The target was the head-tail connector protein from Oscillibacter, possibly a single domain of it.

Target sequence: MAELTEERRKTLLAYCRIDEEDPDVSLVPGWYAASVAYMTGAGVSIPQDGTDRRALYDLCINYMVLDKYERRNMTITGPIVAENPAFRQTLNQLKLTEPVPELGTGSGG

Starting antibody Fv, numbered sequentially along each chain: VH: EVQLVESGGGLVQPGGSLRLSCAASGFNVLSVWMHWVRKAPGKGLEWVARIIPFARRTRYADSVKGRFTISADTSKNTAYLQMNSLRAEDTAVYYCSRDSENYYAPLLYWGQGTLVTVSS VL: DIQMTQSPSSLSASVGDRVTITCRASQDISSLLAWYQEKPGKAPKLLIYSASTLQSGVPSRFSGSRSGTDFTLTISSLQPEDFATYYCQQNTPYSDTFGQGTKVEIK

Predicted starting complex, target first:
Amino acid sequence: MAELTEERRKTLLAYCRIDEEDPDVSLVPGWYAASVAYMTGAGVSIPQDGTDRRALYDLCINYMVLDKYERRNMTITGPIVAENPAFRQTLNQLKLTEPVPELGTGSGG
Amino acid sequence: EVQLVESGGGLVQPGGSLRLSCAASGFNVLSVWMHWVRKAPGKGLEWVARIIPFARRTRYADSVKGRFTISADTSKNTAYLQMNSLRAEDTAVYYCSRDSENYYAPLLYWGQGTLVTVSS
Amino acid sequence: DIQMTQSPSSLSASVGDRVTITCRASQDISSLLAWYQEKPGKAPKLLIYSASTLQSGVPSRFSGSRSGTDFTLTISSLQPEDFATYYCQQNTPYSDTFGQGTKVEIK
């Protein structure tokens, strides 16, 4: 699991326009972890810091956390993340371009 | 270099419509908060609307809710303000602006503005 | 919307004076407040964000502070280039309202 560093948490809060004094700020680490888990389940591993790929990955995380924040007090069933064309296109790009792991010594190289 | 260029201003009659464009260069509009801010003659700055294009999340000033729509076309790297049911009090110079890359510094970059005049 | 009450609406000062402009929020906005300088014929310029953080390239004579819902912009020693109109702006998750502005005139 990617750890939510303090620097990442601060930029995540700024993106979402969540104030540090917001009573729900304590929920953000859980939403972050759930969002990372979603990306892993979709076949996207955590890209290296400082790459364009990481910027797109982080944007997907930002969106998912913002969506959870905006829905935090609503009785709306199911996430609508899949209904965002920009998110879907970006996620699909990440999935289709996921780096191929290097083969181990015994598998044929 | 970050640049924002507004266009689409002009003279329009009350009740009319106009669409402003903000062409961006030097960055991708997808991942930043984009804003419209206006300055009417003899008045101060008034924030009008914002969008974060990736999330398609928008906010509007009460004075324009239901009449104006902010949007973005990421393929053209351009934000828009669709203005409907225009009133004389909407006469202003309209600025496009964006926040800093880390989102902490609001309205860091500004265009030069485009004039909208609503008059019969 | 959160109202931002800015005072004074205008002031006159001499080069070298200490100038203080205040802004009061109608409700708690934490430190989510920015200050801008507007000169005739030019787009506004960001001076201070997060109540007290000086934007890069802004002279150190500018400073900002917060006490509860009261916010202050201070120019420690006014320079000829500082005559302008100054605005506060709240940038909470709810809205991005400006104060009505303070025109600073050099005597």
């Amino acid at each position: 699991m990617a750890e939510l560093t303090e620097e990442r948490r601060k930029t995540l809060l700024a993106y979402c326009r969540i104030d540090e004094e917001d009573p729900d700020v304590s929920l953000v680490p859980g939403w972050y972890a759930a969002s990372v888990a979603y990306m892993t389940g979709a076949g996207v591993s955590i890209p290296q810091d400082g790459t364009d790929r990481r910027a797109l990955y982080d944007l997907c995380i930002n969106y998912m956390v913002l969506d959870k924040y905006e829905r935090r007090n609503m009785t709306i069933t199911g996430p609508i993340v899949a209904e965002n064309p920009a998110f879907r296109q970006t996620l699909n790009q990440l999935k289709l371009t996921e780096p191929v792991p290097e083969l181990g010594t015994g598998s044929g190289g | 270099e970050v640049q924002l260029v507004e266009s689409g201003g002009g003279l329009v009659q009350p009740g009319g419509s106009l669409r402003l464009s903000c062409a961006a260069s030097g960055f991708n509009v997808l991942s930043v908060w984009m804003h419209w801010v206006r300055k009417a003659p003899g008045k101060g700055l008034e924030w009008v609307a914002r969008i974060i294009p990736f999330a398609r999340r928008t906010r509007y000033a009460d004075s324009v809710k239901g009449r104006f729509t902010i949007s973005a076309d990421t393929s053209k790297n351009t934000a828009y303000l669709q203005m409907n049911s225009l009133r004389a009090e909407d006469t202003a110079v309209y600025y496009c602006s964006r926040d800093s890359e880390n989102y902490y510094a609001p309205l860091l970059y500004w265009g030069q503005g485009t004039l909208v005049t609503v008059s019969s | 919307d959160i109202q931002m009450t800015q005072s004074p609406s205008s002031l006159s000062a001499s080069v070298g004076d200490r100038v203080t402009i205040t802004c009061r929020a109608s409700q708690d906005i934490s430190s989510l407040l920015a200050w801008y300088q507007e000169k005739p014929g030019k787009a506004p310029k960001l001076l201070i964000y997060s109540a007290s953080t000086l934007q890069s390239g802004v002279p150190s004579r500018f400073s900002g502070s917060r006490s509860g819902t009261d916010f202050t912009l201070t120019i420690s020693s006014l320079q000829p280039e500082d005559f302008a109109t100054y605005y506060c702006q709240q940038n909470t998750p709810y809205s991005d309202t400006f104060g009505q502005g303070t025109k600073v005139e050099i005597k």

All structures and outcomes here were predicted by a model, and none was measured experimentally.

Round 1 combined VH p.Ala55Pro, VH p.Arg57Asn and VL p.Pro93Ala, and scored below the starting design. Originally, VH Ala55 rested on target Tyr63, VH Arg57 formed salt bridges with target Asp67 and Glu70, and VL Pro93 lay against target Arg17. The variant could not be placed reliably. Losing the positive charge may have mattered, but no replacement was tested alone.

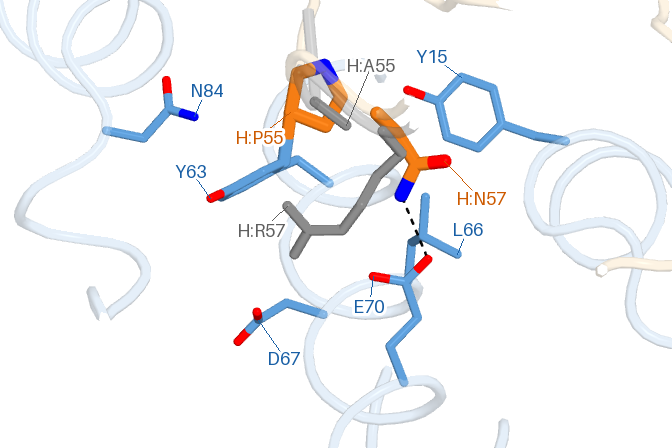
VH p.Arg57Asn and p.Ala55Pro near target Tyr63, Asp67 and Glu70, with old side chains gray, new ones orange and target residues blue. Each close-up shows one of several predicted models, with close polar atoms joined by dashes; the text goes by what most predictions agree on, which may be fewer bonds.

In round 2, VL p.Asp96Glu was predicted to diminish binding sharply. The CDR-L3 aspartate had formed a salt bridge with target Arg17, whereas glutamate gave no dependable model of the complex. Since the charge was preserved, side-chain length was probably critical.

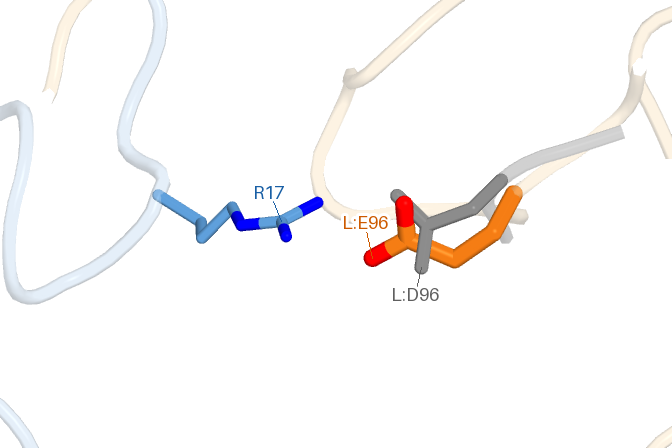
VL p.Asp96Glu beside target Arg17, with the variant overlaid on the earlier pose.

Round 3, VL p.Asn91Trp, was expected to hurt. VL Asn91 had hydrogen-bonded to target Arg17 through its backbone, and with tryptophan the binding position became uncertain. The bulky ring may have displaced that backbone.

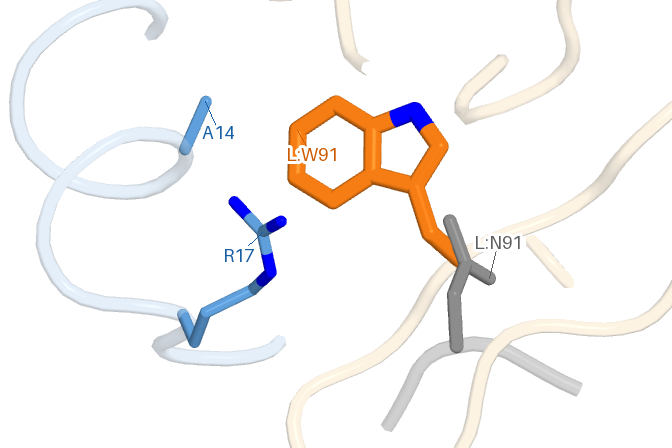
VL p.Asn91Trp with target Ala14 and Arg17.

With VH p.Asp99Ser in round 4, predicted binding was greatly reduced. This CDR-H3 aspartate had also paired with target Arg17, and the serine variant lacked a reliable pose. A short, neutral side chain presumably could not stand in for the salt bridge.

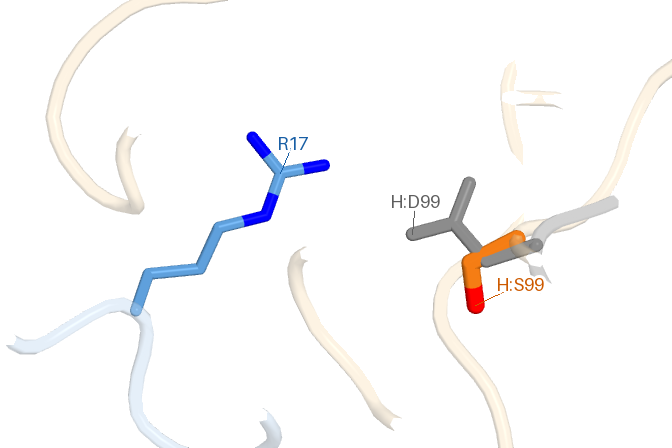
VH p.Asp99Ser beside target Arg17, with the variant overlaid on the earlier pose.

Round 5 introduced VH p.Arg50Trp, which scored far below the starting design. VH Arg50, in CDR-H2, had lain against target Arg17 despite their like charges. Tryptophan removed that apparent repulsion, yet no trustworthy complex emerged, suggesting that the arginine contributed something a large aromatic ring could not.

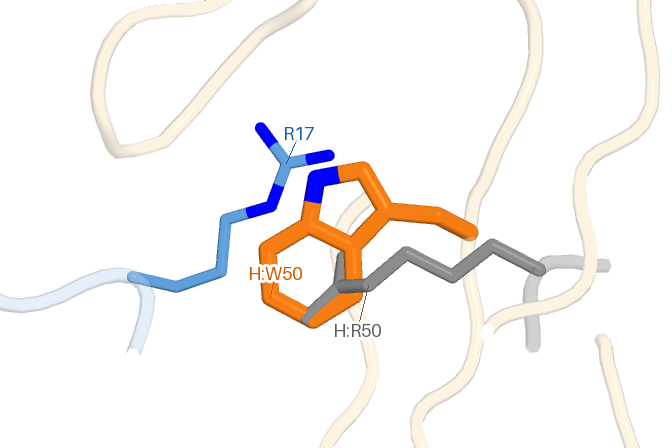
VH p.Arg50Trp with target Arg17.

In round 6, VH p.Tyr103Phe was predicted to boost binding and became the current lead. The CDR-H3 ring stayed against Ala14 and Tyr15 on a target helix, while neighboring VH Tyr104 gained contact with target Thr11. The hydroxyl seemed dispensable on this largely nonpolar patch, and removing it may have let the loop settle closer.

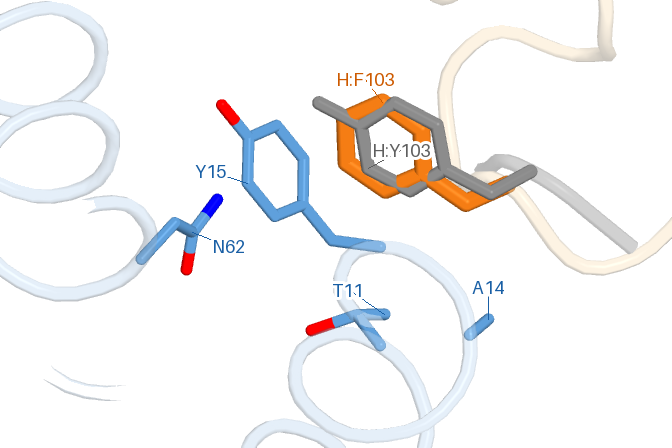
VH p.Tyr103Phe with target Thr11, Ala14, Tyr15 and Asn62.

Round 7 tried VH p.Tyr104Phe, and predicted binding was essentially unchanged. Either ring covered target Lys10, Thr11 and Ala14, so this hydroxyl apparently added little. A backbone hydrogen bond appeared from VL Thr92 to target Arg17, but the replacement was not kept.

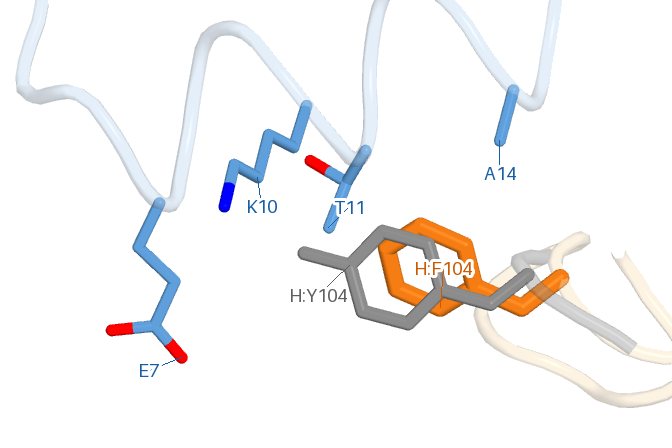
VH p.Tyr104Phe with target Glu7, Lys10, Thr11 and Ala14.

VH p.Arg50Leu, in round 8, was expected to hurt severely. Like tryptophan, leucine removed the positive charge beside target Arg17 and left the pose unresolved. Both were hydrophobic substitutes, so VH Arg50 may have been needed to organize the polar surroundings of the acidic binder residues.

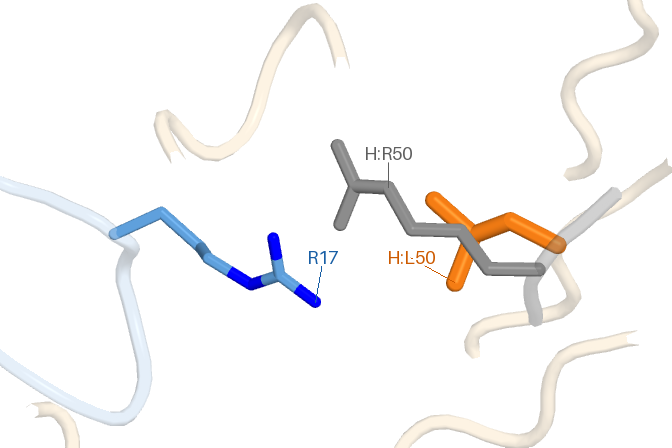
VH p.Arg50Leu beside target Arg17, with the variant overlaid on the earlier pose.

Round 9, VL p.Thr92Ile, scored far below the current lead. The threonine had only grazed target Arg17, yet the isoleucine variant could not be positioned with confidence. So faint a contact did not explain the drop, though CDR-L3 may have changed shape.

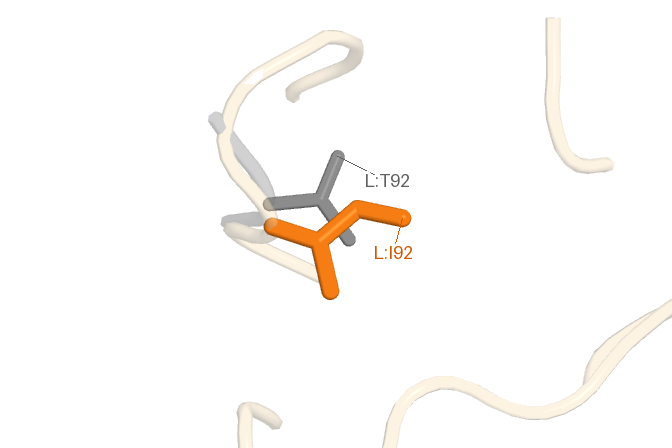
VL p.Thr92Ile, with the variant overlaid on the earlier pose and no target residue near enough to draw.

In round 10, VL p.Ile29Phe greatly improved predicted binding and was carried forward. The CDR-L1 isoleucine had made no consistent target contact, and phenylalanine merely brushed target Asp19. Elsewhere, the VL Ser31 backbone gained a hydrogen bond to Asp19, VH Arg56 reached target Asn84, and VH Trp33 traded its hydrogen bond to the target Tyr15 backbone for packing on that residue. VH Ser31 lost contact with target Leu59, and VH Arg50 stopped packing against target Arg17. The benefit was probably indirect, with the larger side chain repositioning CDR-L1.

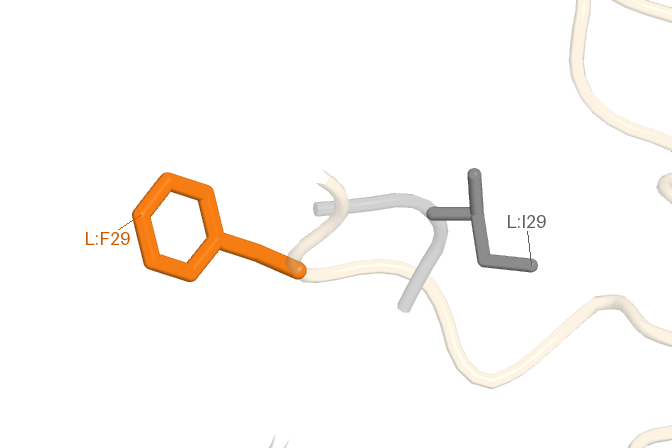
VL p.Ile29Phe, with the old binder overlaid on the new pose and no target residue near enough to draw.

Round 11 brought VH p.Ala55Leu, which was predicted to diminish binding substantially. Leucine still touched target Tyr63, as alanine had, and VH Ser31 regained target Leu59, but VH Arg57 lost its salt bridge to target Asp67. The extra bulk may have nudged CDR-H2 out of place.

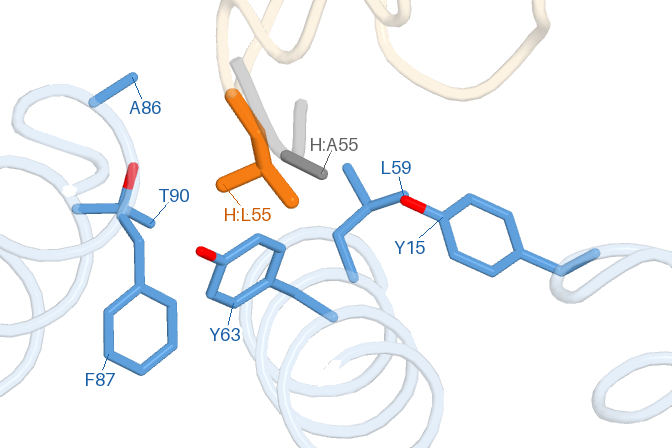
VH p.Ala55Leu near target Leu59, Tyr63 and Phe87, with the old binder overlaid on the new pose.

Round 12 joined VH p.Phe103His, VL p.Phe29Tyr and VL p.Tyr94Pro, and scored far below the current lead. The pose shifted. VH His103 only skimmed target Ala14, where phenylalanine had covered Ala14 and Tyr15, while VL Tyr29 settled on target Glu21, Asp22 and Pro23. VL Pro94 lost the tyrosine's faint contact with target Arg72, and VH Trp33 switched from packing on target Tyr15 to bonding with its backbone. No single replacement could be blamed.

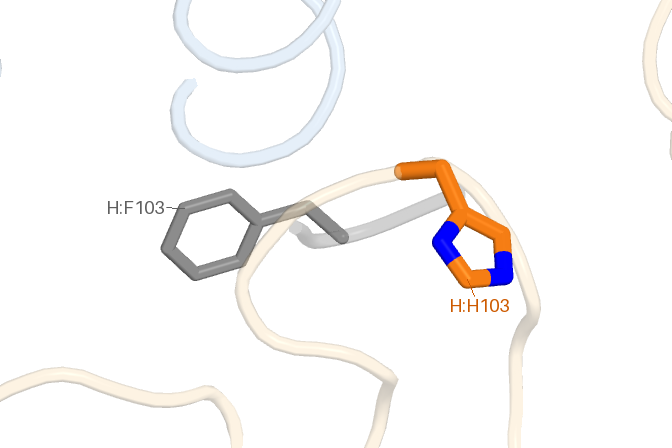
VH p.Phe103His, with the old binder overlaid on the new pose and no target residue near enough to draw.

For round 13, VH p.Asn102Ile, VH p.Tyr104Phe and VL p.Ser30Thr were together expected to hurt badly. Beforehand, VH Asn102 had grazed target Thr11 and Ala14, VH Tyr104 had covered the same helix, and VL Ser30 had touched target Asp19. No reliable pose remained. Because VH Phe104 had been neutral alone, the other two replacements, both adding branched side chains, were likelier causes.

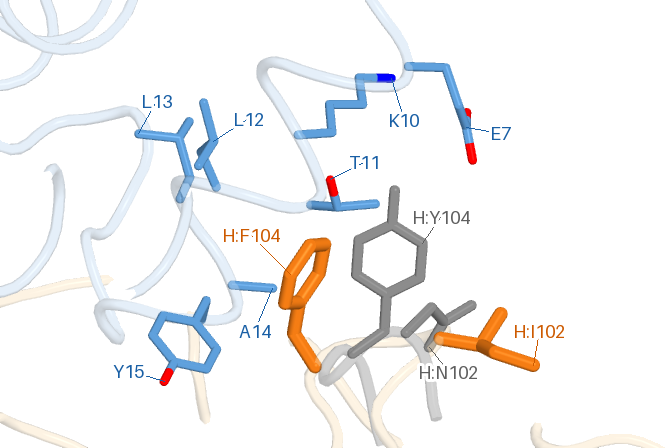
VH p.Tyr104Phe and p.Asn102Ile near target Lys10, Thr11, Ala14 and Tyr15, with the variant overlaid on the earlier pose.

Round 14 combined VH p.Phe103His, VH p.Tyr104Leu and VL p.Pro93Arg, and scored above the current lead, so all three were kept. Where proline had simply lain against target Arg17, VL Arg93 also hydrogen-bonded to the target's Cys16 backbone, packed on Tyr69 and formed a salt bridge with Glu70. VH His103 retained target Ala14 and Tyr15, while VH Leu104 kept Ala14 but gave up Lys10 and Thr11. VH Trp33 regained its bond to the target Tyr15 backbone, and VH Arg56 left target Asn84. The arginine's reach and charge offered a plausible explanation, although its effect was not isolated.

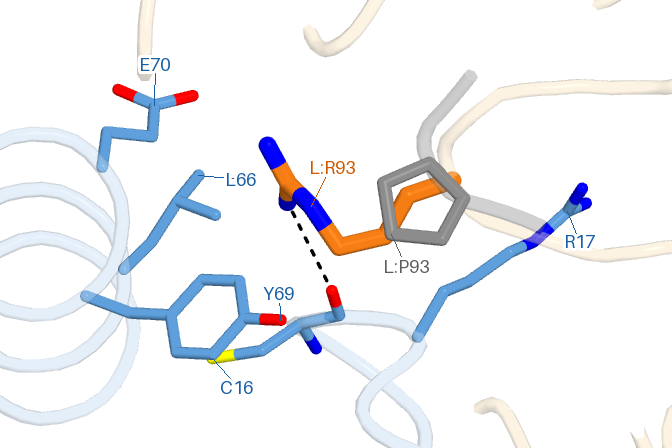
VL p.Pro93Arg with target Cys16, Arg17, Leu66, Tyr69 and Glu70.

In round 15, VH p.Phe54Ile, VH p.Leu104Phe and VL p.Arg93Ile strongly reduced predicted binding. VH Phe54 had nestled among target Leu59, Cys60, Tyr63, Ala86, Phe87 and Thr90. Isoleucine lost Tyr63 and Ala86, and its backbone bonded to Phe87 instead of Asn84, which the VH Ala55 backbone took up. VL Ile93 kept only target Tyr69, and VH Trp33 shifted its packing from target Tyr15 and Arg17 to Leu66. VH Phe104 recovered target Lys10 and Thr11, but poorer pocket filling and the lost salt bridge may have outweighed that.

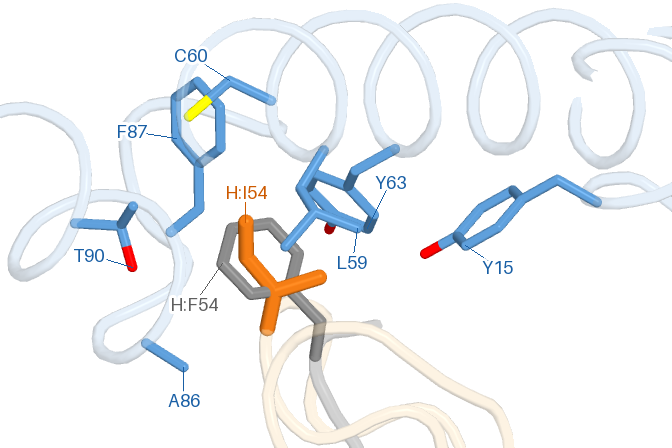
VH p.Phe54Ile among target Leu59, Cys60, Tyr63, Ala86, Phe87 and Thr90.

Round 16, VL p.Leu32Ser, scored about level with the current lead and was not adopted. Leucine had packed on target Arg17 and Asp19, whereas serine only brushed Asp19, and VH Asn102 gained contact with target Thr11. Hydrophobic bulk seemed optional beside this charged loop.

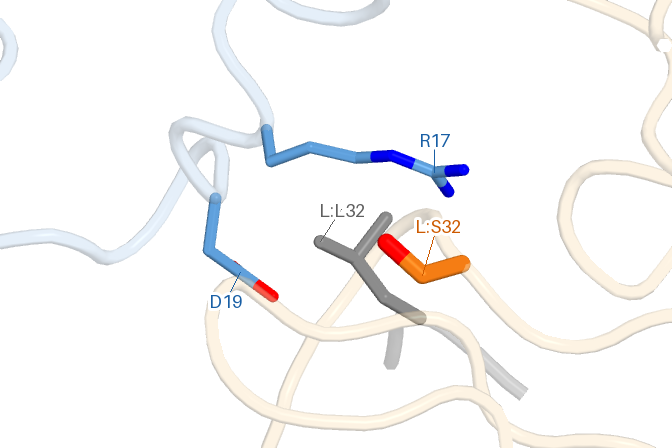
VL p.Leu32Ser with target Arg17 and Asp19.

Round 17 grouped VH p.Arg56Glu, VH p.Asn102Tyr and VL p.Asn91Arg, which were predicted to diminish binding markedly. VH Glu56 lost the arginine's packing on target Pro85 and only grazed Asn84 and Ala86. VH Tyr102 packed on target Thr11 and VH Leu30 touched Leu59, but VH His103 stopped packing on Ala14 and Tyr15. VL Arg91 put a positive charge beside target Arg17, and the backbone bonds to it from VL positions 91 and 92 disappeared. Repulsion was a plausible contributor, though the replacements were not separated.

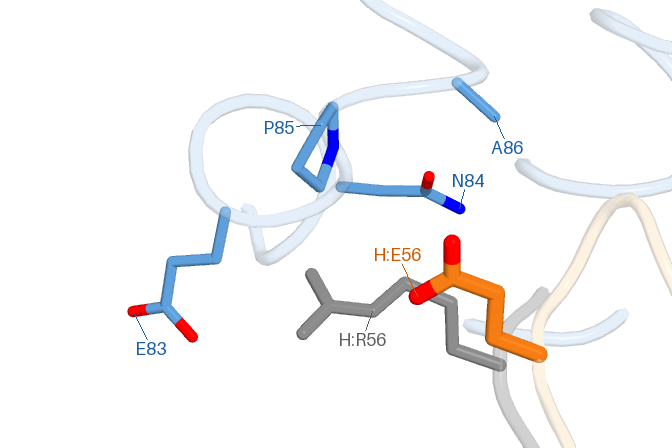
VH p.Arg56Glu with target Glu83, Asn84, Pro85 and Ala86.

The best design overall came from round 14. It carried VH p.Tyr103His, VH p.Tyr104Leu, VL p.Ile29Phe and VL p.Pro93Arg, scored far above the start, and had a confidently modelled interface.

Final sequence: VH: EVQLVESGGGLVQPGGSLRLSCAASGFNVLSVWMHWVRKAPGKGLEWVARIIPFARRTRYADSVKGRFTISADTSKNTAYLQMNSLRAEDTAVYYCSRDSENHLAPLLYWGQGTLVTVSS VL: DIQMTQSPSSLSASVGDRVTITCRASQDFSSLLAWYQEKPGKAPKLLIYSASTLQSGVPSRFSGSRSGTDFTLTISSLQPEDFATYYCQQNTRYSDTFGQGTKVEIK

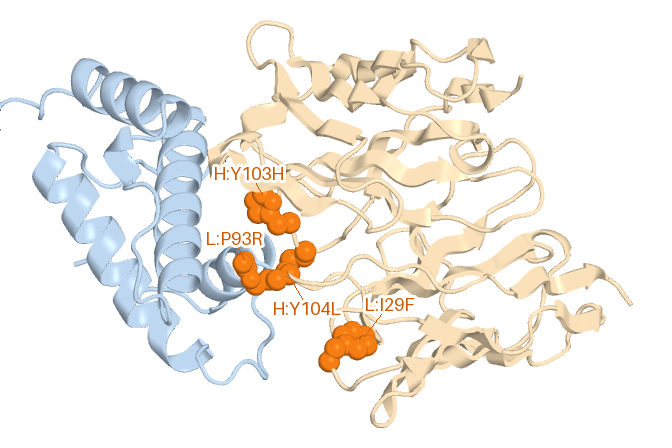
The whole final complex, with the target pale blue, the binder pale orange and side chains that differ from the start as orange spheres.

The predictions favored a precise polar setting for target Arg17: aspartates at VH 99 and VL 96, backbone hydrogen bonds from VL 91 and 92, and VH Arg50 retained despite its like charge. They also favored an aromatic VH Phe54 in the pocket around target Leu59, Tyr63 and Phe87, with a small VH Ala55 beside it. The target's acidic patch suited arginines, with VH Arg57 reaching Asp67 and Glu70 and VL Arg93 reaching Glu70. VH Trp33 and a ring at VH 103 covered the target's Ala14 and Tyr15 surface, while VL Phe29 appeared to help CDR-L1 meet target Asp19. VH 104 and VL 32 were more permissive.

The changes to avoid, according to the predictions, were lengthening VL Asp96, neutralizing VH Asp99, making VH 50 hydrophobic, and adding bulk at VH 55, VL 91 or VL 92.